# Nanobody Variants Against a Type IV Pilus Assembly PilZ Domain Protein

The target is a type IV pilus assembly PilZ domain protein from Candidatus Omnitrophota.

Target sequence: MPRIKTHVPIRYKKLHGGESSEGCGSLSKNISTGGIHFRTNEFISMASRLILEIDLPMLNKPIRAISKVAWIRKAGSSDDYEVGNQFLEISKKDKALLSEYVDSVSLYNNEGTTPTEKK

Starting nanobody, the first parent: QVQLVESGGGLVQAGDSLRLACAASGITSSIKTMGWFRQAPGKEREYIARILVRVGTAYYADSVKGRYTISRDNAKNTAYLQMNSLKPEDTANYYCAAAEGLVWSGSEGEYDYWGQGTQVTVSS

Co-folded model of the target and the binder:
């Protein structure tokens, strides 16, 4: 699965967290159709299940997935963490949108700057 | 392309239990979330509970937490709402809802399909 470097806004929260949780915001570092890598300022234990919102460019609504934390590591000497997530569940519609985005960025990278990244 | 039919409503006494069922038909393999809402006379529709059907994770509004249990039988494409220790203030029309996406919160705007409702009346 191609993994593209892209910085899109995301929100995440623990799958078994409280009903009223707003979630935490972050930016992705890379994305594939099977997973997402993002940076956060909090520790998230291995194998934690998250519900994610991923705010892809050109969409009016975020796509959503359930993921499992596959790996976590400290980011250098900072108090930040890098978190690798494997998607466990995503709707058919949202996966198609994600696949289209990943494909468009992959093709554009052979020609320079990505046209679909927000900001 | 998905139809929802609620059943199991009726008149009960305070303290009783009641189990509602919501049968889904049509192209149900696309459904990721099922939920229950209720609307009492003169009030806005209120979120009650939802279940993420594949993973089985359930969420509840504070007003019913500890008294209601949502579950699903995936083989029958049916969601259930077990309501225990019923109170007169639980009197409402209860609606089943379903979404093709994963629902982030209790917002009714996240649901794609709605049933016709089933009335629950709890007398004192």
């Amino acid at each position: 699965m191609p993994r593209i470097k892209t910085h899109v806004p995301i929100r995440y929260k623990k799958l078994h967290g409280g009903e009223s949780s707003e979630g935490c915001g972050s930016l992705s570092k890379n994305i594939s159709t099977g997973g997402i890598h993002f940076r956060t300022n909090e520790f998230i234990s291995m194998a934690s299940r998250l519900i994610l919102e991923i705010d892809l460019p050109m969409l009016n609504k975020p796509i959503r997935a359930i993921s499992k934390v596959a790996w976590i590591r400290k980011a250098g000497s900072s108090d930040d963490y890098e978190v690798g997530n494997q998607f466990l569940e995503i709707s058919k519609k949202d996966k198609a949108l994600l696949s289209e985005y990943v494909d468009s960025v992959s093709l554009y990278n052979n020609e320079g700057t990505t046209p679909t990244e927000k900001k | 392309q998905v139809q929802l039919v609620e059943s199991g409503g009726g008149l009960v006494q305070a303290g009783d239990s009641l189990r509602l069922a919501c049968a889904a038909s049509g192209i149900t393999s696309s459904i990721k979330t099922m939920g229950w809402f209720r609307q009492a006379p003169g009030k806005e529709r209120e979120y009650i509970a939802r279940i993420l059907v594949r993973v089985g994770t359930a969420y509840y509004a504070d007003s019913v937490k500890g008294r209601y249990t949502i579950s699903r039988d995936n083989a029958k494409n049916t969601a259930y709402l077990q309501m225990n220790s019923l109170k007169p203030e639980d009197t409402a029309n209860y609606y089943c809802a379903a979404a093709e996406g994963l629902v982030w919160s209790g917002s009714e705007g996240e649901y794609d399909y709605w049933g016709q409702g089933t009335q629950v009346t709890v007398s004192s």

Every structure and every binding outcome below is a computed prediction; none has been measured in an assay.

## S105D

Is the S105D variant worth pursuing for binding? Yes, it is predicted to bind better than the parent. Counting straight along the chain, Ser105 lies in the binder's CDR3, where it only grazes the target's Glu19. Asp105 makes the same marginal contact. Placing an acid beside another acid offers no obvious benefit, so the contacts leave the gain unexplained. S105D is carried forward as the new parent.

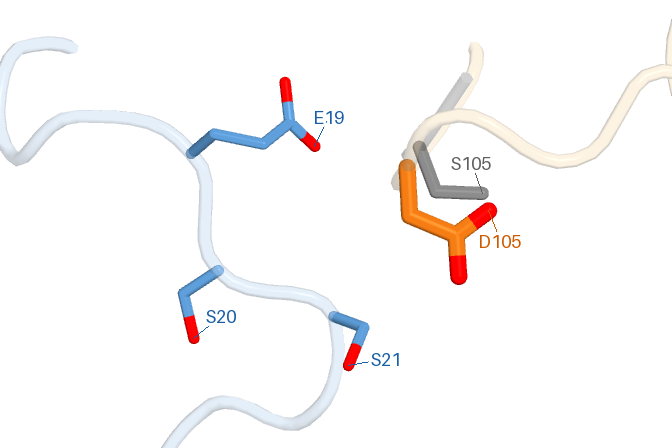
S105D in close-up, with the old side chain in gray, the new one in orange and the target's Glu19, Ser20 and Ser21 in blue. Throughout, dashed lines are the polar contacts of just the one model drawn; some don't hold up in repeat predictions, and the text doesn't count them.

## V55E

Is V55E expected to increase the affinity of the binder for the target? No; essentially no change is expected. Val55, in the binder's CDR2, rests against the target's Ile66. Glu55 keeps that contact and adds one with Leu15, but its negative charge sits close to the target's Glu89. The extra packing may roughly offset the repulsion between the two acids. The parent keeps Val55.

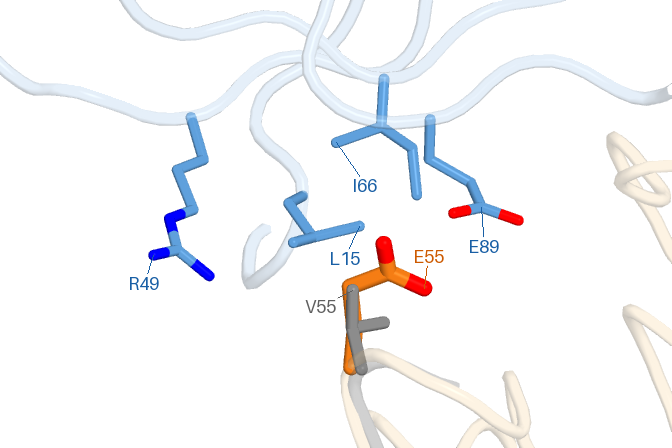
V55E in close-up, with the target's Leu15, Arg49, Ile66 and Glu89.

## W104K

Should W104K be avoided? Yes, predicted binding drops by a large margin. Trp104, in the binder's CDR3, covers a broad patch of the target: Arg11, Tyr12, Lys13, Ile51, Leu52, Glu53 and Arg64. Its backbone also hydrogen-bonds to Lys13. For Lys104 the model gives no reliable placement, so no replacement contacts can be read. A likely reason for the loss is that lysine lacks the large aromatic surface, and it brings positive charge to a patch that already holds Arg11, Lys13 and Arg64. Trp104 stays.

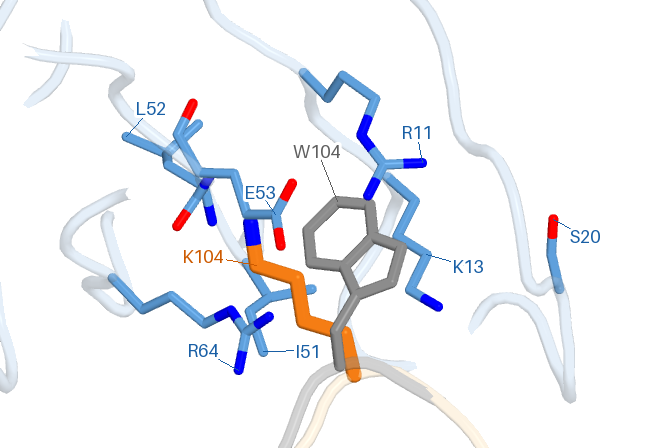
W104K in close-up, the variant laid onto the parent's pose, with the target's Arg11, Lys13, Ser20, Ile51, Leu52, Glu53 and Arg64.

## L102D

Does L102D confer improved recognition of the target? No, recognition is predicted to worsen greatly. In the parent, Leu102 of CDR3 packs against the target's Arg64, Ala65 and Ile66, and its backbone hydrogen-bonds to Arg64. In the variant the binder adopts a different pose, with Asp102 against the target's Leu27 instead. A charged side chain is probably a poor match for the apolar surface of Ala65 and Ile66. The parent is unchanged.

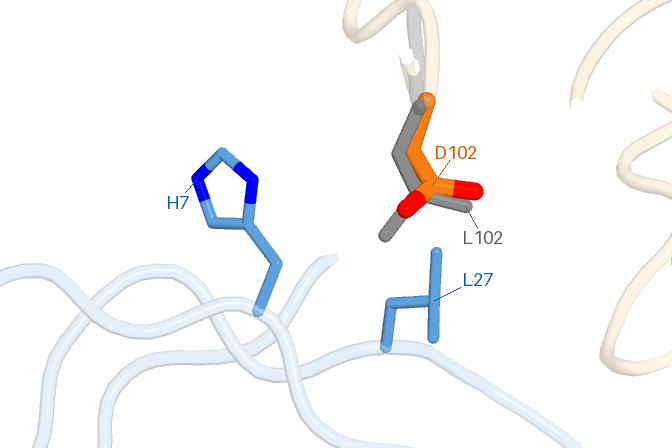
L102D in close-up, the parent laid onto the variant's pose, with the target's His7 and Leu27.

## W104N

Compare the W104N variant with the parent: which is predicted to bind the target more tightly? The parent does, by a wide margin. The substitution again replaces the CDR3 tryptophan that spans the target from Arg11 to Arg64. Asn104 is uncharged, yet the model cannot place it dependably either. Asparagine is small and polar, so it probably cannot cover what the indole ring covers. Trp104 remains in the parent.

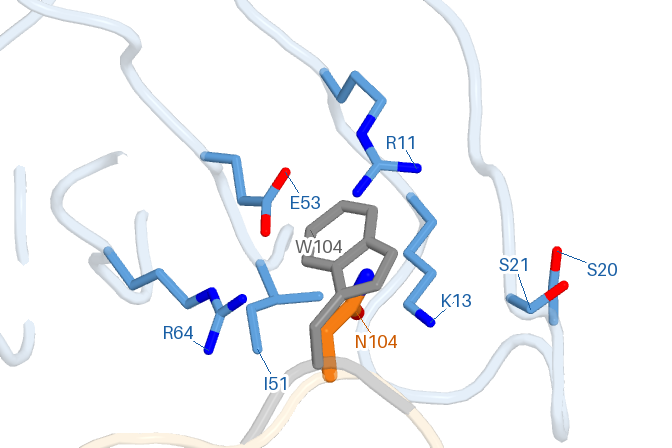
W104N in close-up, the variant laid onto the parent's pose, with the target's Arg11, Lys13, Ser20, Ser21, Ile51, Glu53 and Arg64.

## V55T

Is the V55T variant worth pursuing for binding? No, it is predicted to bind far worse. Threonine is close to valine in size but more polar. Val55 packs on the target's Ile66, whereas Thr55 loses that contact and only brushes Arg49 and Glu89. The lost apolar packing is a plausible cause, and it fits V55E, which kept its contact with Ile66 and held its own. The parent retains Val55.

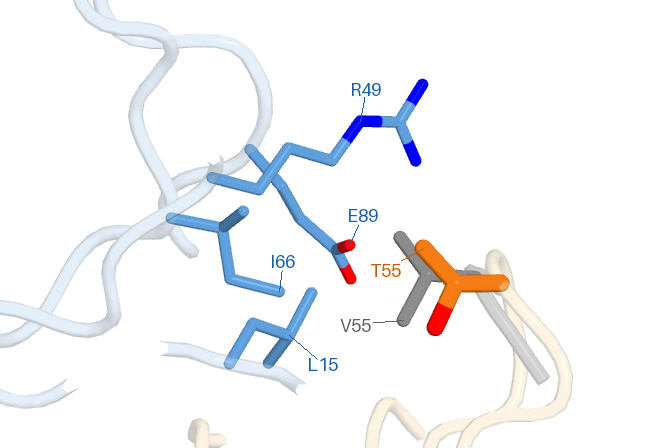
V55T in close-up, with the target's Leu15, Arg49, Ile66 and Glu89.

## R50K/T57F

Is R50K/T57F expected to increase the affinity of the binder for the target? No; a large decrease is expected. Both positions are in CDR2. Arg50 forms a salt bridge with the target's Glu19, despite having the like-charged Lys13 nearby, and Thr57 packs on Leu15 and His16. Neither Lys50 nor Phe57 receives a trustworthy position in the model. Phenylalanine is much bulkier than threonine and may not fit, but the two substitutions were made together, so the loss cannot be assigned to either. Arg50 and Thr57 both stay.

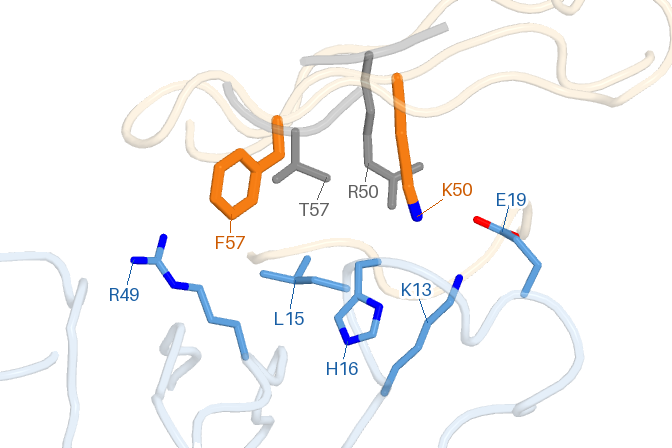
R50K/T57F in close-up, with the target's Lys13, Leu15, His16, Glu19 and Arg49.

## W104L

Should W104L be avoided? Yes, a steep fall in binding is predicted. This variant keeps an apolar side chain at position 104 but gives up the aromatic ring and much of the size. Leu104 has no confidently modelled position over the target's Arg11, Lys13 and Leu52 region. Greasiness alone therefore seems insufficient here; the breadth of tryptophan probably matters as well. The parent still carries Trp104.

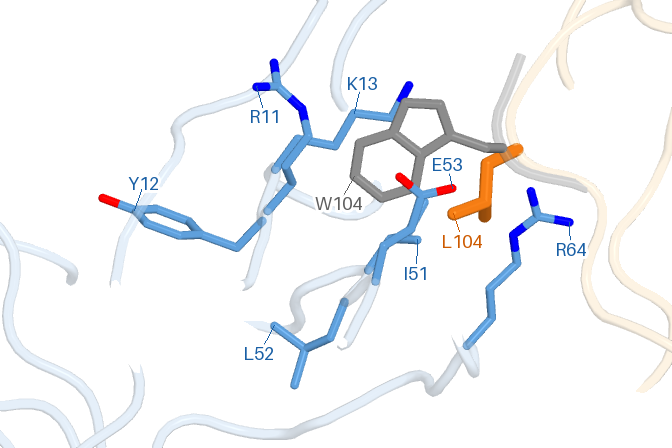
W104L in close-up, with the target's Arg11, Tyr12, Lys13, Ile51, Leu52, Glu53 and Arg64.

## V55D

Does V55D confer improved recognition of the target? No, recognition is predicted to be much poorer. Asp55 loses Val55's packing on the target's Ile66 and merely grazes Arg49. Neighboring binder residues shift too: Arg54 gains a salt bridge with Glu89 and a hydrogen bond to the backbone of Leu88, while Tyr47 loses its hydrogen bond to Glu19 and Thr57 its packing on Leu15. Aspartate is shorter than glutamate, which may be why it misses the Ile66 contact that Glu55 kept. Val55 stays.

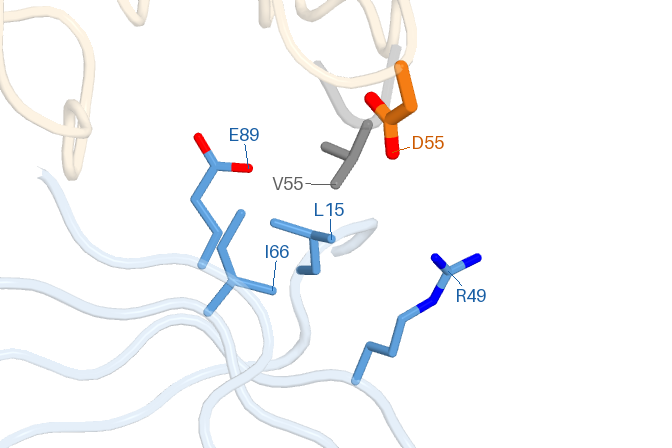
V55D in close-up, with the target's Leu15, Arg49, Ile66 and Glu89.

## E110Y

Compare the E110Y variant with the parent: which is predicted to bind the target more tightly? The parent, by a large margin. Glu110, in CDR3, forms a salt bridge with the target's Arg64. Tyr110 carries no negative charge to replace it, and its placement is uncertain in the model. Loss of the charge pair is the likeliest reason for the decline. Glu110 is kept.

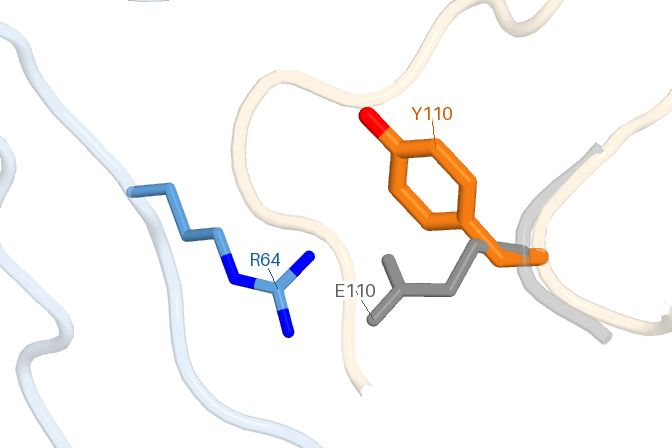
E110Y in close-up, the variant laid onto the parent's pose, with the target's Arg64.

## Y59Q

Is the Y59Q variant worth pursuing for binding? No, its predicted binding is far worse. Tyr59, in CDR2, packs on the target's Gly18 and Glu19, and its side chain hydrogen-bonds to the backbone of Leu15. Gln59 instead hydrogen-bonds to Glu19 and packs on that residue alone. A new polar contact thus fails to compensate, perhaps because the aromatic ring is gone. The parent keeps Tyr59.

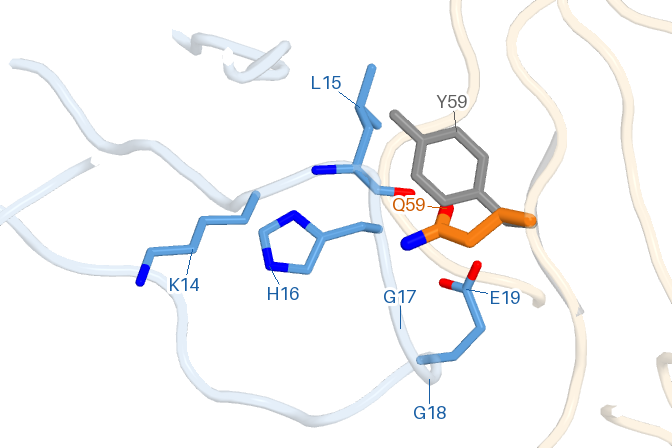
Y59Q in close-up, the parent laid onto the variant's pose, with the target's Lys14, Leu15, His16, Gly17, Gly18 and Glu19.

## S30D

Is S30D expected to increase the affinity of the binder for the target? Yes, an increase is expected. Ser30, in CDR1, has no lasting contact with the target. Asp30 forms a salt bridge with the target's Lys92, and this new pairing of opposite charges probably accounts for the gain. S30D joins S105D in the new parent.

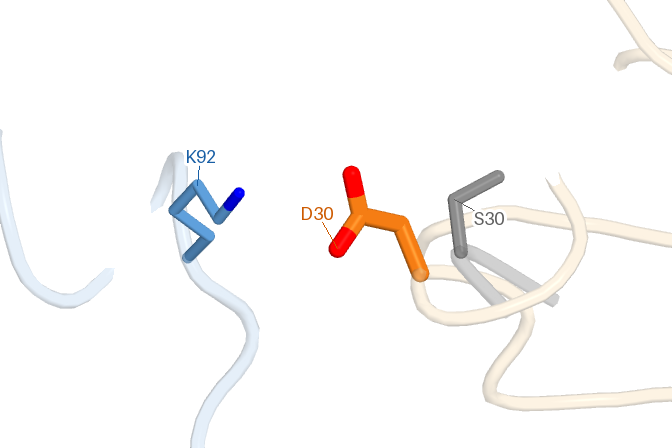
S30D in close-up, with the target's Lys92.

## L102V

Should L102V be avoided? Yes, binding is predicted to drop, though less severely than with L102D. Val102 still packs on the target's Arg64, Ala65 and Ile66, but the backbone hydrogen bond to Arg64 disappears. Arg54 gains a salt bridge with Glu89, which evidently does not make up the difference. The lost hydrogen bond and valine's smaller side chain are both plausible causes. Leu102 remains.

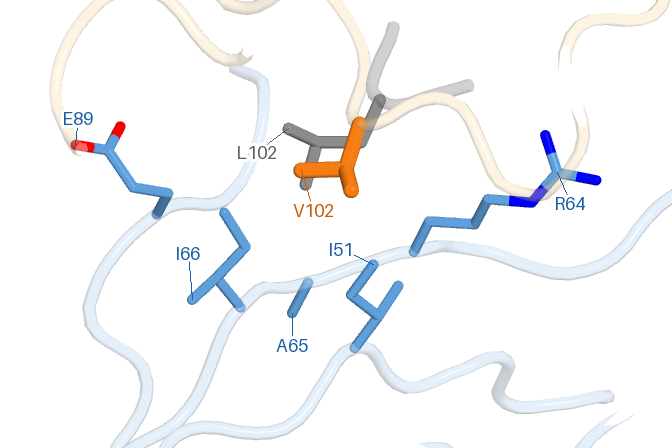
L102V in close-up, with the target's Ile51, Arg64, Ala65, Ile66 and Glu89.

## G101A

Does G101A confer improved recognition of the target? No; predicted recognition is about the same. Gly101, in CDR3, just touches the target's Ser91, and Ala101 has no lasting contact. With so little interaction to begin with, there is probably little to lose. The parent keeps Gly101.

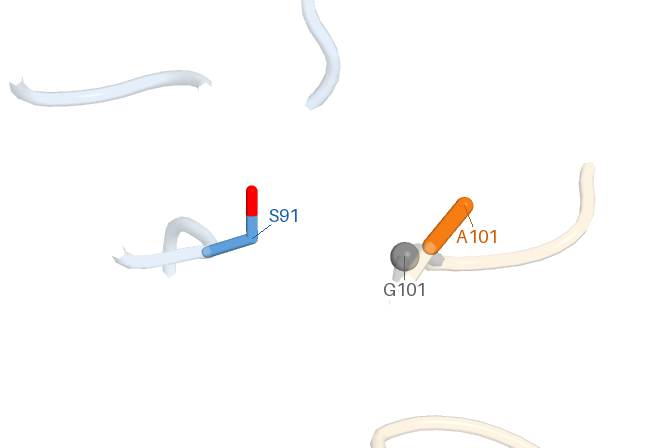
G101A in close-up, with the target's Ser91.

## D30M

Compare the D30M variant with the parent: which is predicted to bind the target more tightly? The parent does, and by far. Met30 still packs on the target's Lys92, but it has no charge with which to continue Asp30's salt bridge. Contact without charge pairing appears to be a poor substitute at this spot. Asp30 stays in the parent.

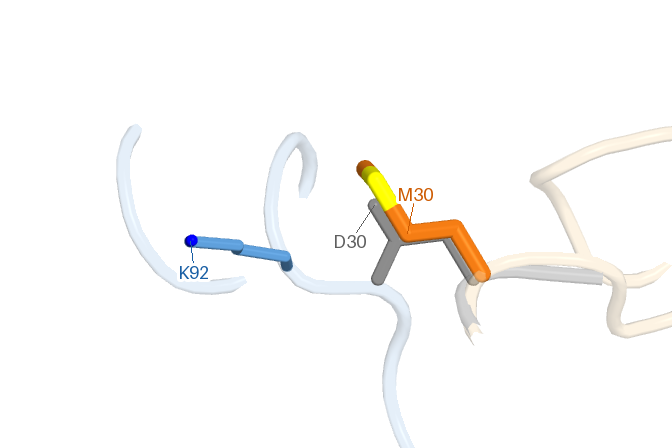
D30M in close-up, with the target's Lys92.

## K32L/Y59F

Is the K32L/Y59F variant worth pursuing for binding? Yes, it is predicted to bind better. In CDR1, Lys32 packs on the target's Glu89 and Ser91 and forms a salt bridge with Glu89; Leu32 keeps the packing without the salt bridge. In CDR2, Phe59 gives up Tyr59's hydrogen bond to the backbone of Leu15 but packs on Gly18 and Glu19. Apolar packing may outweigh the lost polar contacts, although the pair does not show which substitution helps. Both enter the new parent.

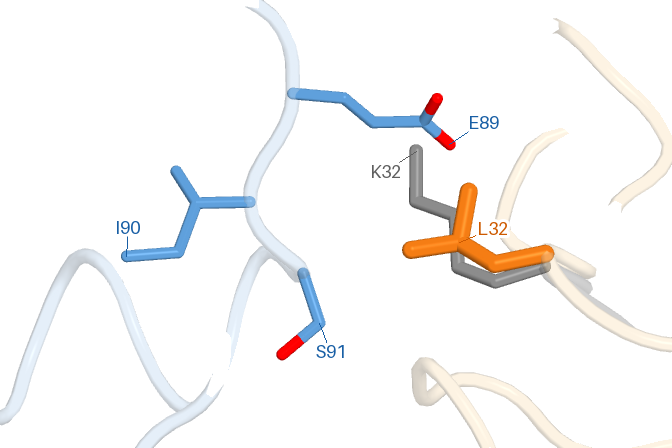
The K32L substitution of K32L/Y59F in close-up, with the target's Glu89, Ile90 and Ser91.

## D105L

Is D105L expected to increase the affinity of the binder for the target? No; a large decrease is expected. Asp105 lightly touches the target's Lys13 and Glu19, while Leu105 lightly touches Lys13 and Ser21. Arg54 also gains a salt bridge with Glu89, without rescuing the variant. Losing a negative charge near Lys13 may contribute, but such slight contacts hardly explain so large a fall. The parent keeps Asp105.

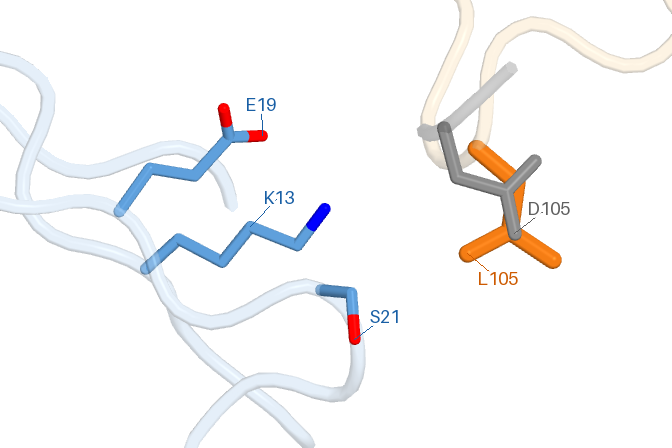
D105L in close-up, with the target's Lys13, Glu19 and Ser21.

## The final design

The best design is the parent carrying S105D, S30D and K32L/Y59F, and it is predicted to bind far better than the starting nanobody.

Final sequence: QVQLVESGGGLVQAGDSLRLACAASGITSDILTMGWFRQAPGKEREYIARILVRVGTAFYADSVKGRYTISRDNAKNTAYLQMNSLKPEDTANYYCAAAEGLVWDGSEGEYDYWGQGTQVTVSS

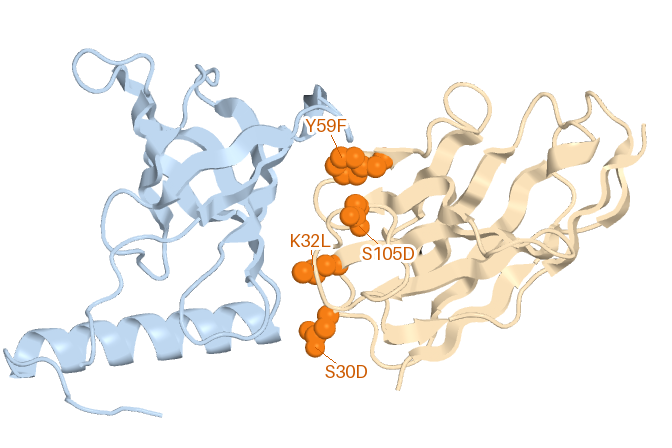
The whole final complex, with the target in pale blue, the binder in pale orange and the side chains that differ from the start as orange spheres.

## What this target wants from a binder

The predictions favor a broad aromatic side chain at position 104, over the target's Arg11-to-Lys13 and Ile51-to-Glu53 stretches and Arg64. Trp fits there; Lys, Asn and Leu all fail. Position 102 favors Leu against Ala65 and Ile66: Val is weaker and Asp much worse. At 55, contact with Ile66 seems to be what counts, since Val and Glu keep it while Thr and Asp do not.

Charge matters at the edges. An acid suits position 30, facing Lys92, and position 110, facing Arg64, where only Tyr was tried as a replacement. Asp is also favored at 105, for reasons the contacts leave unclear. Position 59 appears to want an aromatic ring, Tyr or Phe, rather than Gln. Leu32 is promising, but it was tested only alongside Phe59. Arg50 and Thr57 are best left alone, since changing both together is costly, and position 101 tolerates Gly or Ala.

What to avoid is shrinking Trp104, putting a charge at 102, or removing the acids at 30 and 110.